# Reading an antibody interface one step at a time

The target is a cytochrome c domain-containing protein from Alcaligenaceae: MKKYLAVAATCLFAVSGQAHADEQGKTLFASSAKPIACAVCHTLADAGSAGAIGPDLDELQPSKEQILKVMKEGMGAMPSFAQTLSDEERDAIATYVSSVAGQ

The starting antibody Fv, numbered sequentially along each chain: VH: QVQLVQSGAEVKKPGASVKVSCKASGYTFTVHSIHWVRQAPGQGLEWIGYIGPIVGFEYYNQKFKNRVTMTRDTSTSTAYMELSRLRSEDTAVYYCARLTVIPFNAVSFFDIWGQGTTLTVSS VL: DIQMTQSPSSLSASVGDRVTITCKASQSLYFFDDNYLNWYQQKPGKAPKLLIYAASTLQSGVPSRFSGSGSGTDFTLTISPVQAEDFATYYCQQVYRSNLTFGAGTKLELK

This is the structural model for those sequences.
Amino acid sequence: MKKYLAVAATCLFAVSGQAHADEQGKTLFASSAKPIACAVCHTLADAGSAGAIGPDLDELQPSKEQILKVMKEGMGAMPSFAQTLSDEERDAIATYVSSVAGQ
Amino acid sequence: QVQLVQSGAEVKKPGASVKVSCKASGYTFTVHSIHWVRQAPGQGLEWIGYIGPIVGFEYYNQKFKNRVTMTRDTSTSTAYMELSRLRSEDTAVYYCARLTVIPFNAVSFFDIWGQGTTLTVSS
Amino acid sequence: DIQMTQSPSSLSASVGDRVTITCKASQSLYFFDDNYLNWYQQKPGKAPKLLIYAASTLQSGVPSRFSGSGSGTDFTLTISPVQAEDFATYYCQQVYRSNLTFGAGTKLELK
């Protein structure tokens, strides 16, 4: 009885912590990232975006490190966000995308 | 069929400006970026910049940043490149090209090109 | 910026020959388990035409005598056998960094 409750409580705390971090990144991804929201160009089902201009992030399933590198440096026709998003904002987006892509 | 049709040849004097048009047809204009590439006589291809999809943000090669402006008119499906303070070294053929991005791996390429616009800058 | 070095700058060939053209990038083009390198063909007075993307993937409608290989920094375009319509200039292009760059070109001439 108590062992099952302890396991459940541990899972709930872990899920809650990750959900709060994802919420900040999700809002930036979907609407508030400057100069343009990520959802305009990218498909990511968790965010409800279906943009087909850039890669489909559910198919690409990039790592957090790959996302941070691309946002900082740009890649191909994707612009750099180094001057328009803070380090914290880029980290929040990368954390969110890497945790939900392919889900 | 998908095509890009560019405006005709231009002859300009040093110090003038030129504006080249690129009219798209056969696809949804606003969901691809349009890139501009030039080629001086007997030389290779040089990328100038692009106008992006949806809201039309611009990104320029730093070499041209202070002299180039890229715009578009979504009601006519037409992209424009304006180059100012022309010099003889700007004599080239100017191409527009559509970028296609493969969704599952981010691979991209210029799959459709305009026919080119010849610019001659001479005194 | 990524520098793209093509060699040779020109070569002569006969119809039926096997030719190879090389392209070297100043930085690796390998990312997301793919290579961000394209090949284009350009005939005099015409716009470039896409031949190969992702280093080795043939564009639709391009004859199978064209092939691409390589990874990272070193890439090769092979034409085998060369046909009369293949005399043109060939360009490699990197699409990894946002400032897109081309090689200087390789002119294939009839011997």

All structures and binding effects here are computed predictions that only experiments could confirm.

## Heavy Glu58 to Thr, light Val95 to Thr

Does this variant retain less predicted affinity than the start? No, it holds more, and becomes the working design. In CDR-L3, light Val95 only grazes target Gly76, whereas Thr95 forms a backbone hydrogen bond with it. Heavy 58 has no steady contact either way, and heavy Phe57 leaves target Ile36. The new bond may help, but neither mutation is tested alone.

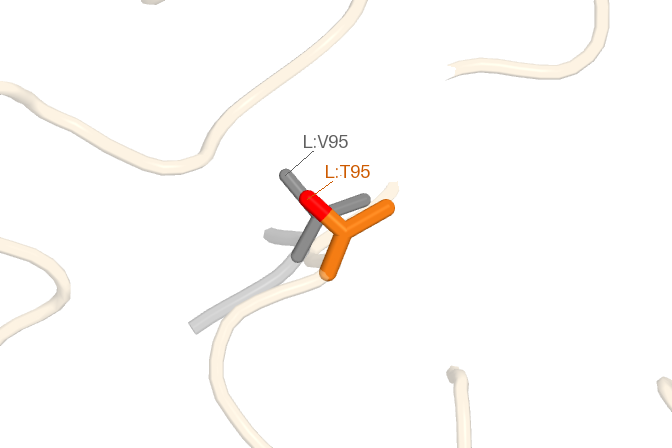
Light Val95 to Thr, old side chain gray and new orange, with no target residue (blue elsewhere) near enough to draw. Only one of the repeated predictions is pictured each time, with dashes for its possible hydrogen bonds; the text counts only contacts that most of the models share.

## Heavy Pro53 to Leu, light Ser98 to Arg

Can you tell whether this pair loses or gains predicted affinity? It loses heavily and is dropped. Heavy Pro53 rests on target Ile53, and light Ser98 hydrogen-bonds to the target backbone around Gly76. The variant cannot be placed reliably, perhaps because these sites lack room for larger residues.

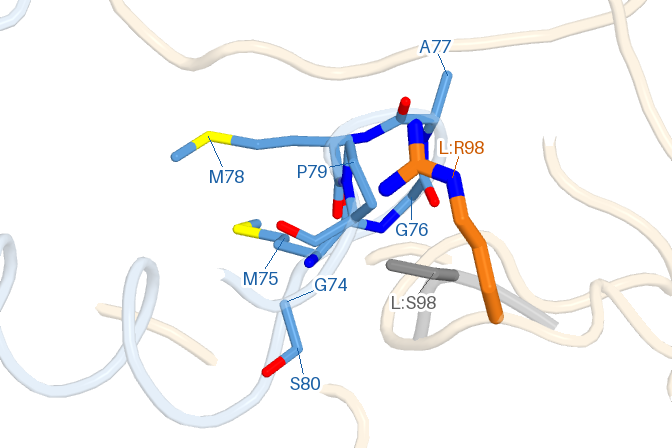
Light Ser98 to Arg, overlaid on the earlier pose beside target Gly74 through Ser80.

## Heavy Val55 to Tyr, heavy Ala106 to Thr

Up, down or flat: where does modelled binding go with these two? Down, so neither stays. Heavy 55 switches from target Ile36 to Val40, while heavy 106 goes from brushing target Pro55 and Met75 to packing against Pro55 and Leu60. Heavy Ile54 loses target Val40 and heavy Phe57 loses target Pro79, suggesting that added bulk unsettles CDR-H2.

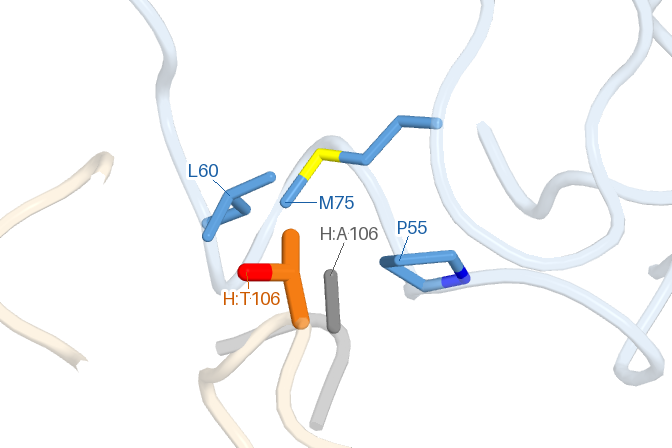
Heavy Ala106 to Thr with target Pro55, Leu60 and Met75.

## Heavy Val101 to Phe, light Phe31 to Leu

Is this variant an improvement in predicted binding? No, it is about level, and we keep the working design. Heavy Phe101 adds target Ile53 and Pro55 to valine's Gly54 contact. Light Leu31 keeps target Gln66 and Met75 but gives up Lys69 and Val70, and light Tyr96 loses its hold on target Met75 and Gly76. Gains and losses may cancel.

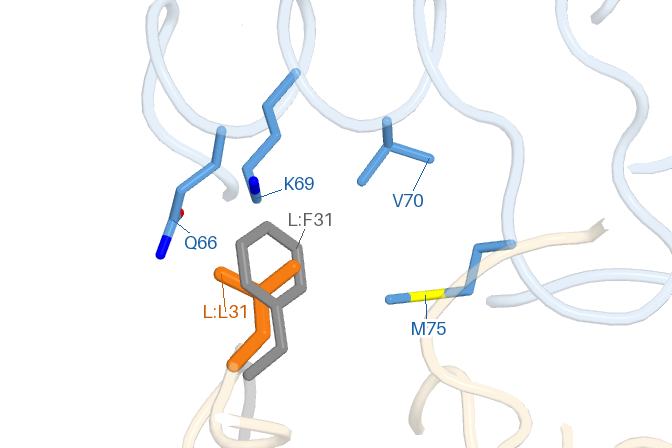
Light Phe31 to Leu with target Gln66, Lys69, Val70 and Met75.

## Heavy Pro53 to Arg, heavy Phe57 to Gly

Do these mutations make a weaker or stronger partner? Much weaker, by prediction, and both are discarded. The original CDR-H2 residues lie against target Ile53 and Pro79 respectively; the variant has no dependable binding geometry. Removing a rigid proline and introducing glycine could loosen the loop while stripping away nonpolar surface.

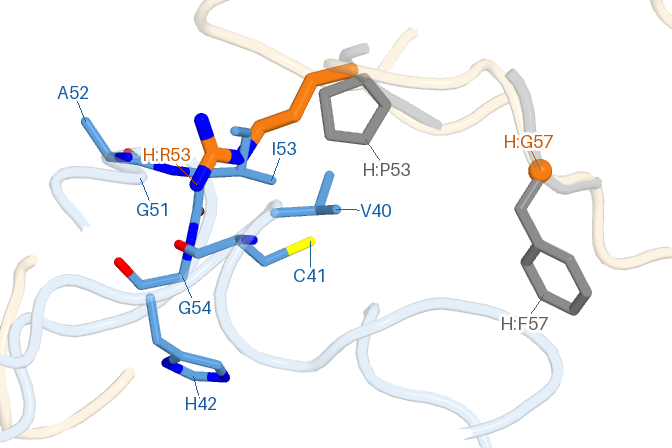
Heavy Pro53 to Arg and Phe57 to Gly, overlaid on the earlier pose near target Val40, Cys41 and Ile53.

## Heavy Val101 to Trp, light Phe32 to Trp

Are two tryptophans bad news for binding? Yes, predicted binding suffers badly, so we leave them. Heavy 101 trades target Gly54 for Pro55 and Ala77. Light 32 keeps target Leu60, Pro62, Gln66 and Met75 and adds a hydrogen bond to Gln66, but loses Val70. These contacts do not explain so large a drop.

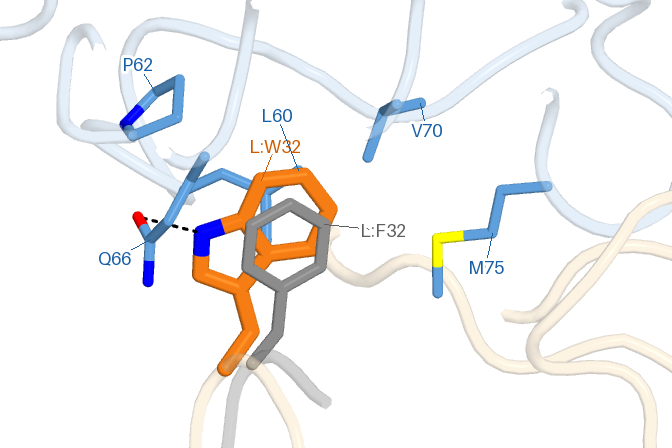
Light Phe32 to Trp with target Leu60, Pro62, Gln66, Val70 and Met75.

## Light Phe32 to Gln

Does light Phe32 to Gln leave less predicted affinity than the working design has? Yes, far less, so phenylalanine stays. Its ring reaches from CDR-L1 into a mostly nonpolar target patch that includes Leu60, Pro62, Val70 and Met75. Glutamine yields no trustworthy pose, probably because burying its amide there sacrifices hydrogen bonds to water.

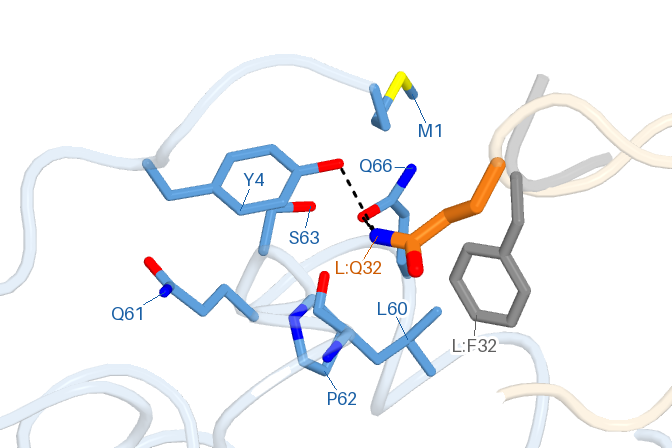
Light Phe32 to Gln near target Leu60, Pro62 and Gln66.

## Heavy Val31 to Lys, heavy Asn105 to Thr

Would you say this pair loses or gains predicted affinity? It gains, and both join the working design. Heavy 31, in CDR-H1, loosens its contact with target Ile53, and heavy 105 shifts a glancing touch from target Leu60 to Pro55. Heavy Phe57 regains target Ile36, yet hydrogen bonds from heavy Pro103 to target Asp56 and light Ser98 to target Gly76 disappear. The contacts leave the gain unexplained.

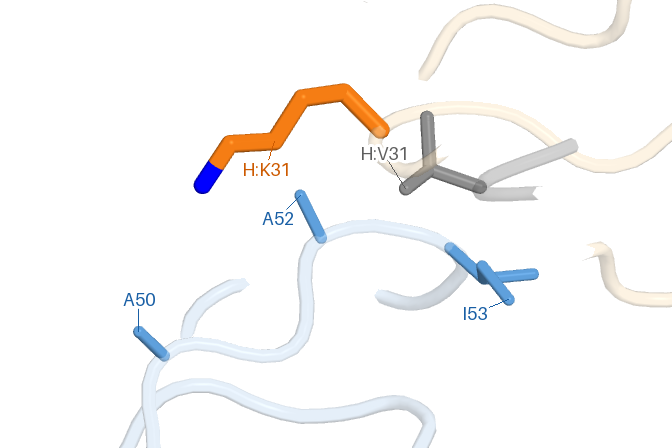
Heavy Val31 to Lys with target Ala50, Ala52 and Ile53.

## Heavy Phe57 to Ile, heavy Leu99 to Lys

Is computed binding up, down or flat after these mutations? Far down, and neither is kept. Heavy Phe57 spans target Pro35, Ile36 and Pro79, while heavy Leu99 makes no lasting contact. No convincing complex emerges. Isoleucine may cover that patch poorly, or lysine's charge may disturb the base of CDR-H3.

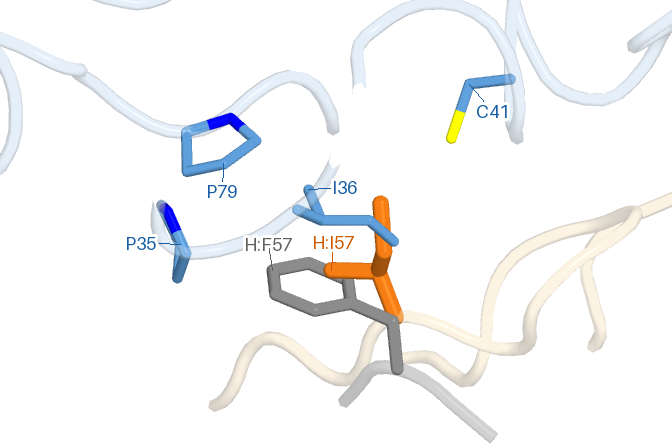
Heavy Phe57 to Ile, overlaid on the earlier pose with target Pro35, Ile36, Cys41 and Pro79.

## Heavy Ile54 to Thr, heavy Phe57 to Leu

Is this variant a weaker or stronger partner? Far weaker, the prediction says, so the working design stands. Heavy Ile54 merely skims target Val40, and the variant's placement is uncertain. Suspicion falls again on losing the heavy Phe57 ring, since aromatic faces suit prolines such as target Pro35 and Pro79, though the threonine could contribute.

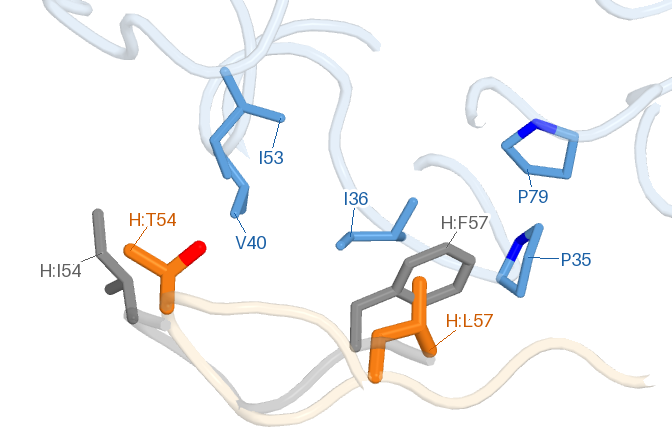
Heavy Ile54 to Thr and Phe57 to Leu with target Pro35, Ile36, Val40, Ile53 and Pro79.

## Heavy Phe104 to Tyr, light Tyr36 to Trp

Do these aromatic swaps improve predicted binding? No, they are a large regression and are set aside. Heavy Phe104 has no stable contact at this stage, while light Tyr36 leans on target Met75. Tryptophan might crowd that methionine, but without a reliable pose this remains a guess.

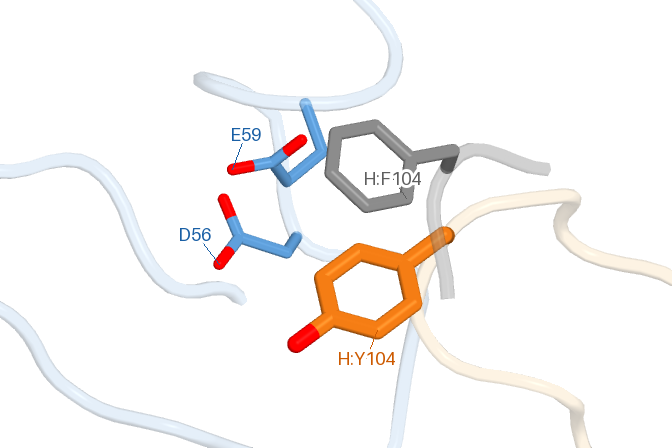
Heavy Phe104 to Tyr with target Asp56 and Glu59.

## Heavy Gly52 to Ile

Is heavy Gly52 to Ile bad news? No, good news: predicted binding rises, and the working design takes it up. Glycine makes no steady contact, whereas isoleucine packs against target Ile53, taking over from heavy Pro53. Light Arg97 and Ser98 also gain hydrogen bonds to the target backbone at Gly74 and Gly76. The branched hydrocarbon plausibly fills unused space beside CDR-H2.

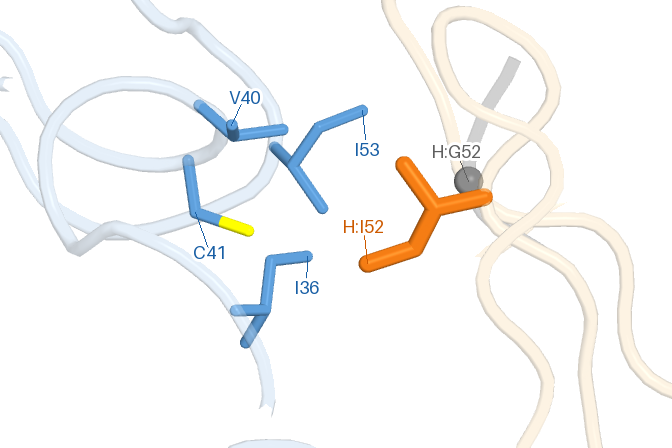
Heavy Gly52 to Ile with target Ile36, Val40, Cys41 and Ile53.

## Heavy Lys31 to Asp, heavy Val101 to Arg

Does this variant retain less predicted affinity? No, about the same, and it is not adopted. Heavy 31 touches target Ala52 with either charge. Heavy Arg101 preserves valine's packing on target Gly54 and Pro55 and adds a hydrogen bond to the Gly54 backbone, perhaps only repaying the cost of shedding water.

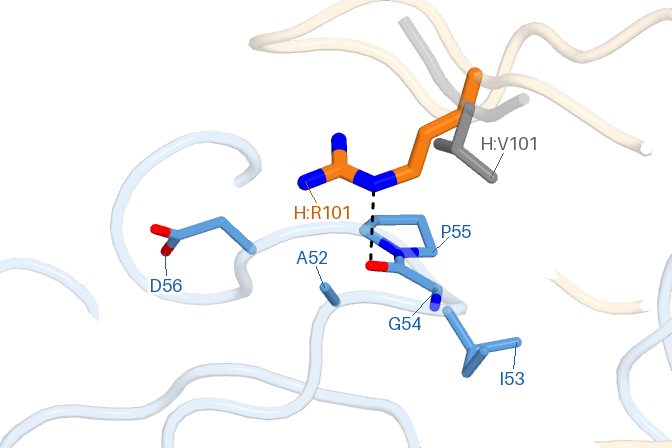
Heavy Val101 to Arg with target Ala52 through Asp56.

## Light Phe32 to Leu

Who can say whether light Phe32 to Leu loses or gains predicted affinity? Neither, so phenylalanine remains. Leucine holds target Leu60 and Gln66 but relinquishes Pro62, Val70 and Met75. Set beside the glutamine result, this suggests that nonpolar character matters more here than an aromatic ring.

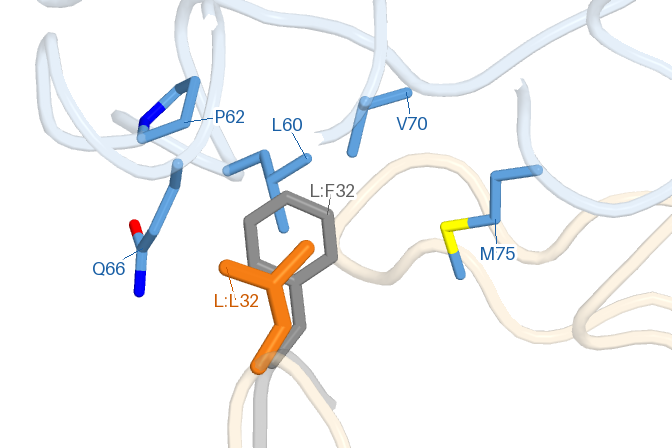
Light Phe32 to Leu with target Leu60, Pro62, Gln66, Val70 and Met75.

## Heavy Thr30 to Trp, light Arg97 to Leu

Up, down or flat for modelled binding with this pair? Flat, and the working design is unchanged. Heavy 30 only brushes target Ile53 at either size. Light Leu97 forfeits arginine's salt bridge to target Glu73 and hydrogen bond to Gly74, but also removes a positive charge near target Lys69, which may compensate.

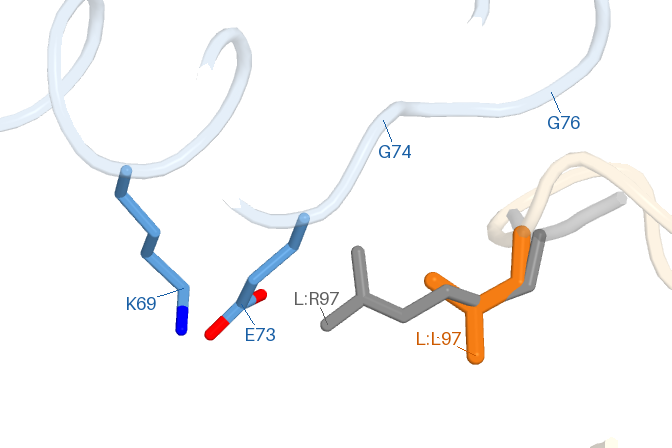
Light Arg97 to Leu with target Lys69, Glu73, Gly74 and Gly76.

## Heavy Tyr50 to Asn, light Leu100 to Ser

Are these smaller residues an improvement in predicted binding? No, a regression, so both go. Heavy Tyr50 packs against target Ala77 and hydrogen-bonds to its backbone; asparagine scarcely reaches it. Light Ser100 loses leucine's contact with target Gly76. New hydrogen bonds from light Ser98 apparently cannot make up the difference.

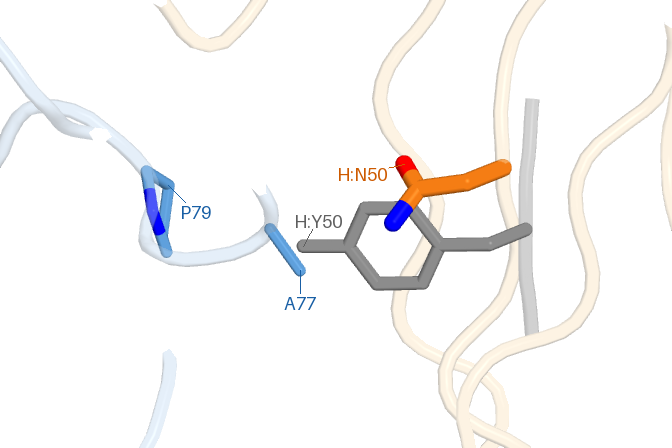
Heavy Tyr50 to Asn with target Ala77 and Pro79.

## Heavy Ser33 to Tyr

Does heavy Ser33 to Tyr make a weaker or stronger partner? Weaker, it appears from the prediction, so serine stays. Serine just grazes target Ile53, whereas tyrosine covers both Ile53 and Ala77. However, heavy Ile52 loses target Ile53 and heavy Lys31 loses target Ala52. The ring seems to compete for surface already well used.

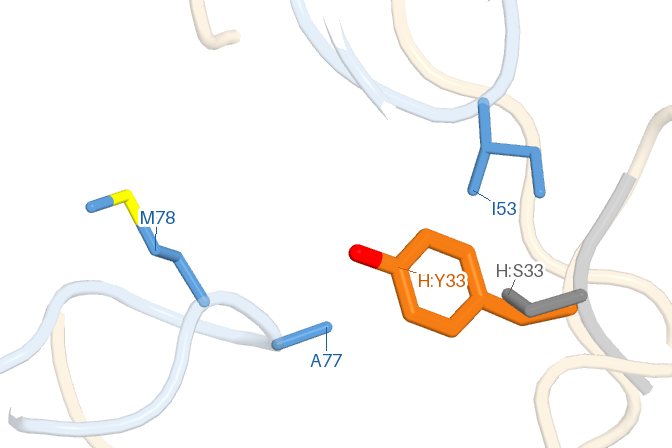
Heavy Ser33 to Tyr with target Ile53, Ala77 and Met78.

## Heavy Phe104 to Gly, light Tyr96 to Val

Frankly, is removing both rings bad news? No, predicted binding is about unchanged, and we keep the working design. Heavy 104 exchanges packing on target Glu59 for a hydrogen bond from its own backbone. Light 96 loses target Met75 but preserves its backbone bond to Gly76, which light Thr95 now bonds to as well. Main-chain interactions may offset the lost packing.

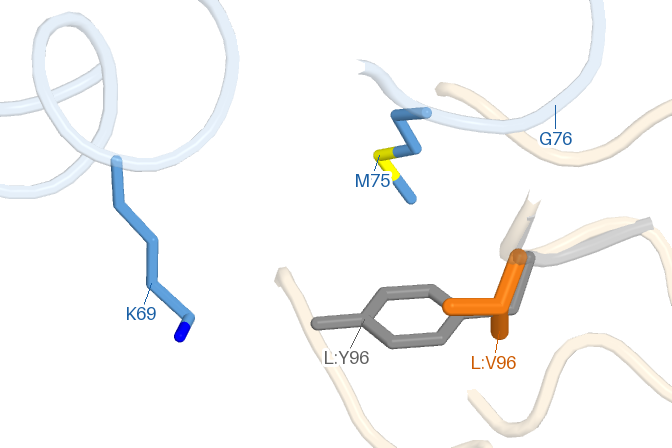
Light Tyr96 to Val with target Lys69, Met75 and Gly76.

## What does this target want from a binder?

The best design carries heavy Val31 to Lys, Gly52 to Ile, Glu58 to Thr and Asn105 to Thr, plus light Val95 to Thr. It has a confidently modelled interface and far better predicted binding than the start.

Its sequence: VH: QVQLVQSGAEVKKPGASVKVSCKASGYTFTKHSIHWVRQAPGQGLEWIGYIIPIVGFTYYNQKFKNRVTMTRDTSTSTAYMELSRLRSEDTAVYYCARLTVIPFTAVSFFDIWGQGTTLTVSS VL: DIQMTQSPSSLSASVGDRVTITCKASQSLYFFDDNYLNWYQQKPGKAPKLLIYAASTLQSGVPSRFSGSGSGTDFTLTISPVQAEDFATYYCQQTYRSNLTFGAGTKLELK

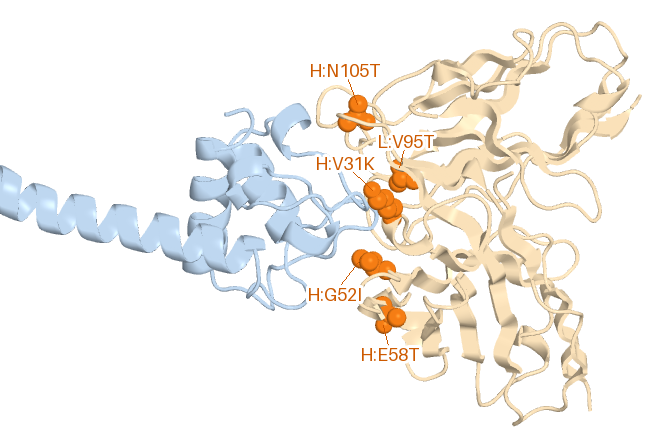
The final complex, target pale blue and antibody pale orange, with side chains changed from the start as orange spheres.

The predictions favor well-fitted nonpolar side chains. Single mutations give the clearest evidence: isoleucine at heavy 52 against target Ile53, a small neighbor at heavy 33, and phenylalanine or leucine at light 32 against the patch around target Leu60.

Paired mutations suggest, less firmly, keeping proline at heavy 53, phenylalanine at heavy 57 beside target Pro35 and Ile36, and the residues holding target Met75 through Ala77: heavy Tyr50 and light Tyr36, Ser98 and Leu100. Heavy 30, 31 and 104 and light 96 and 97 look more permissive.

The predictions argue against glutamine at light 32, trimming the side chains around target Gly76 and Ala77, and adding bulk that displaces a neighbor's packing.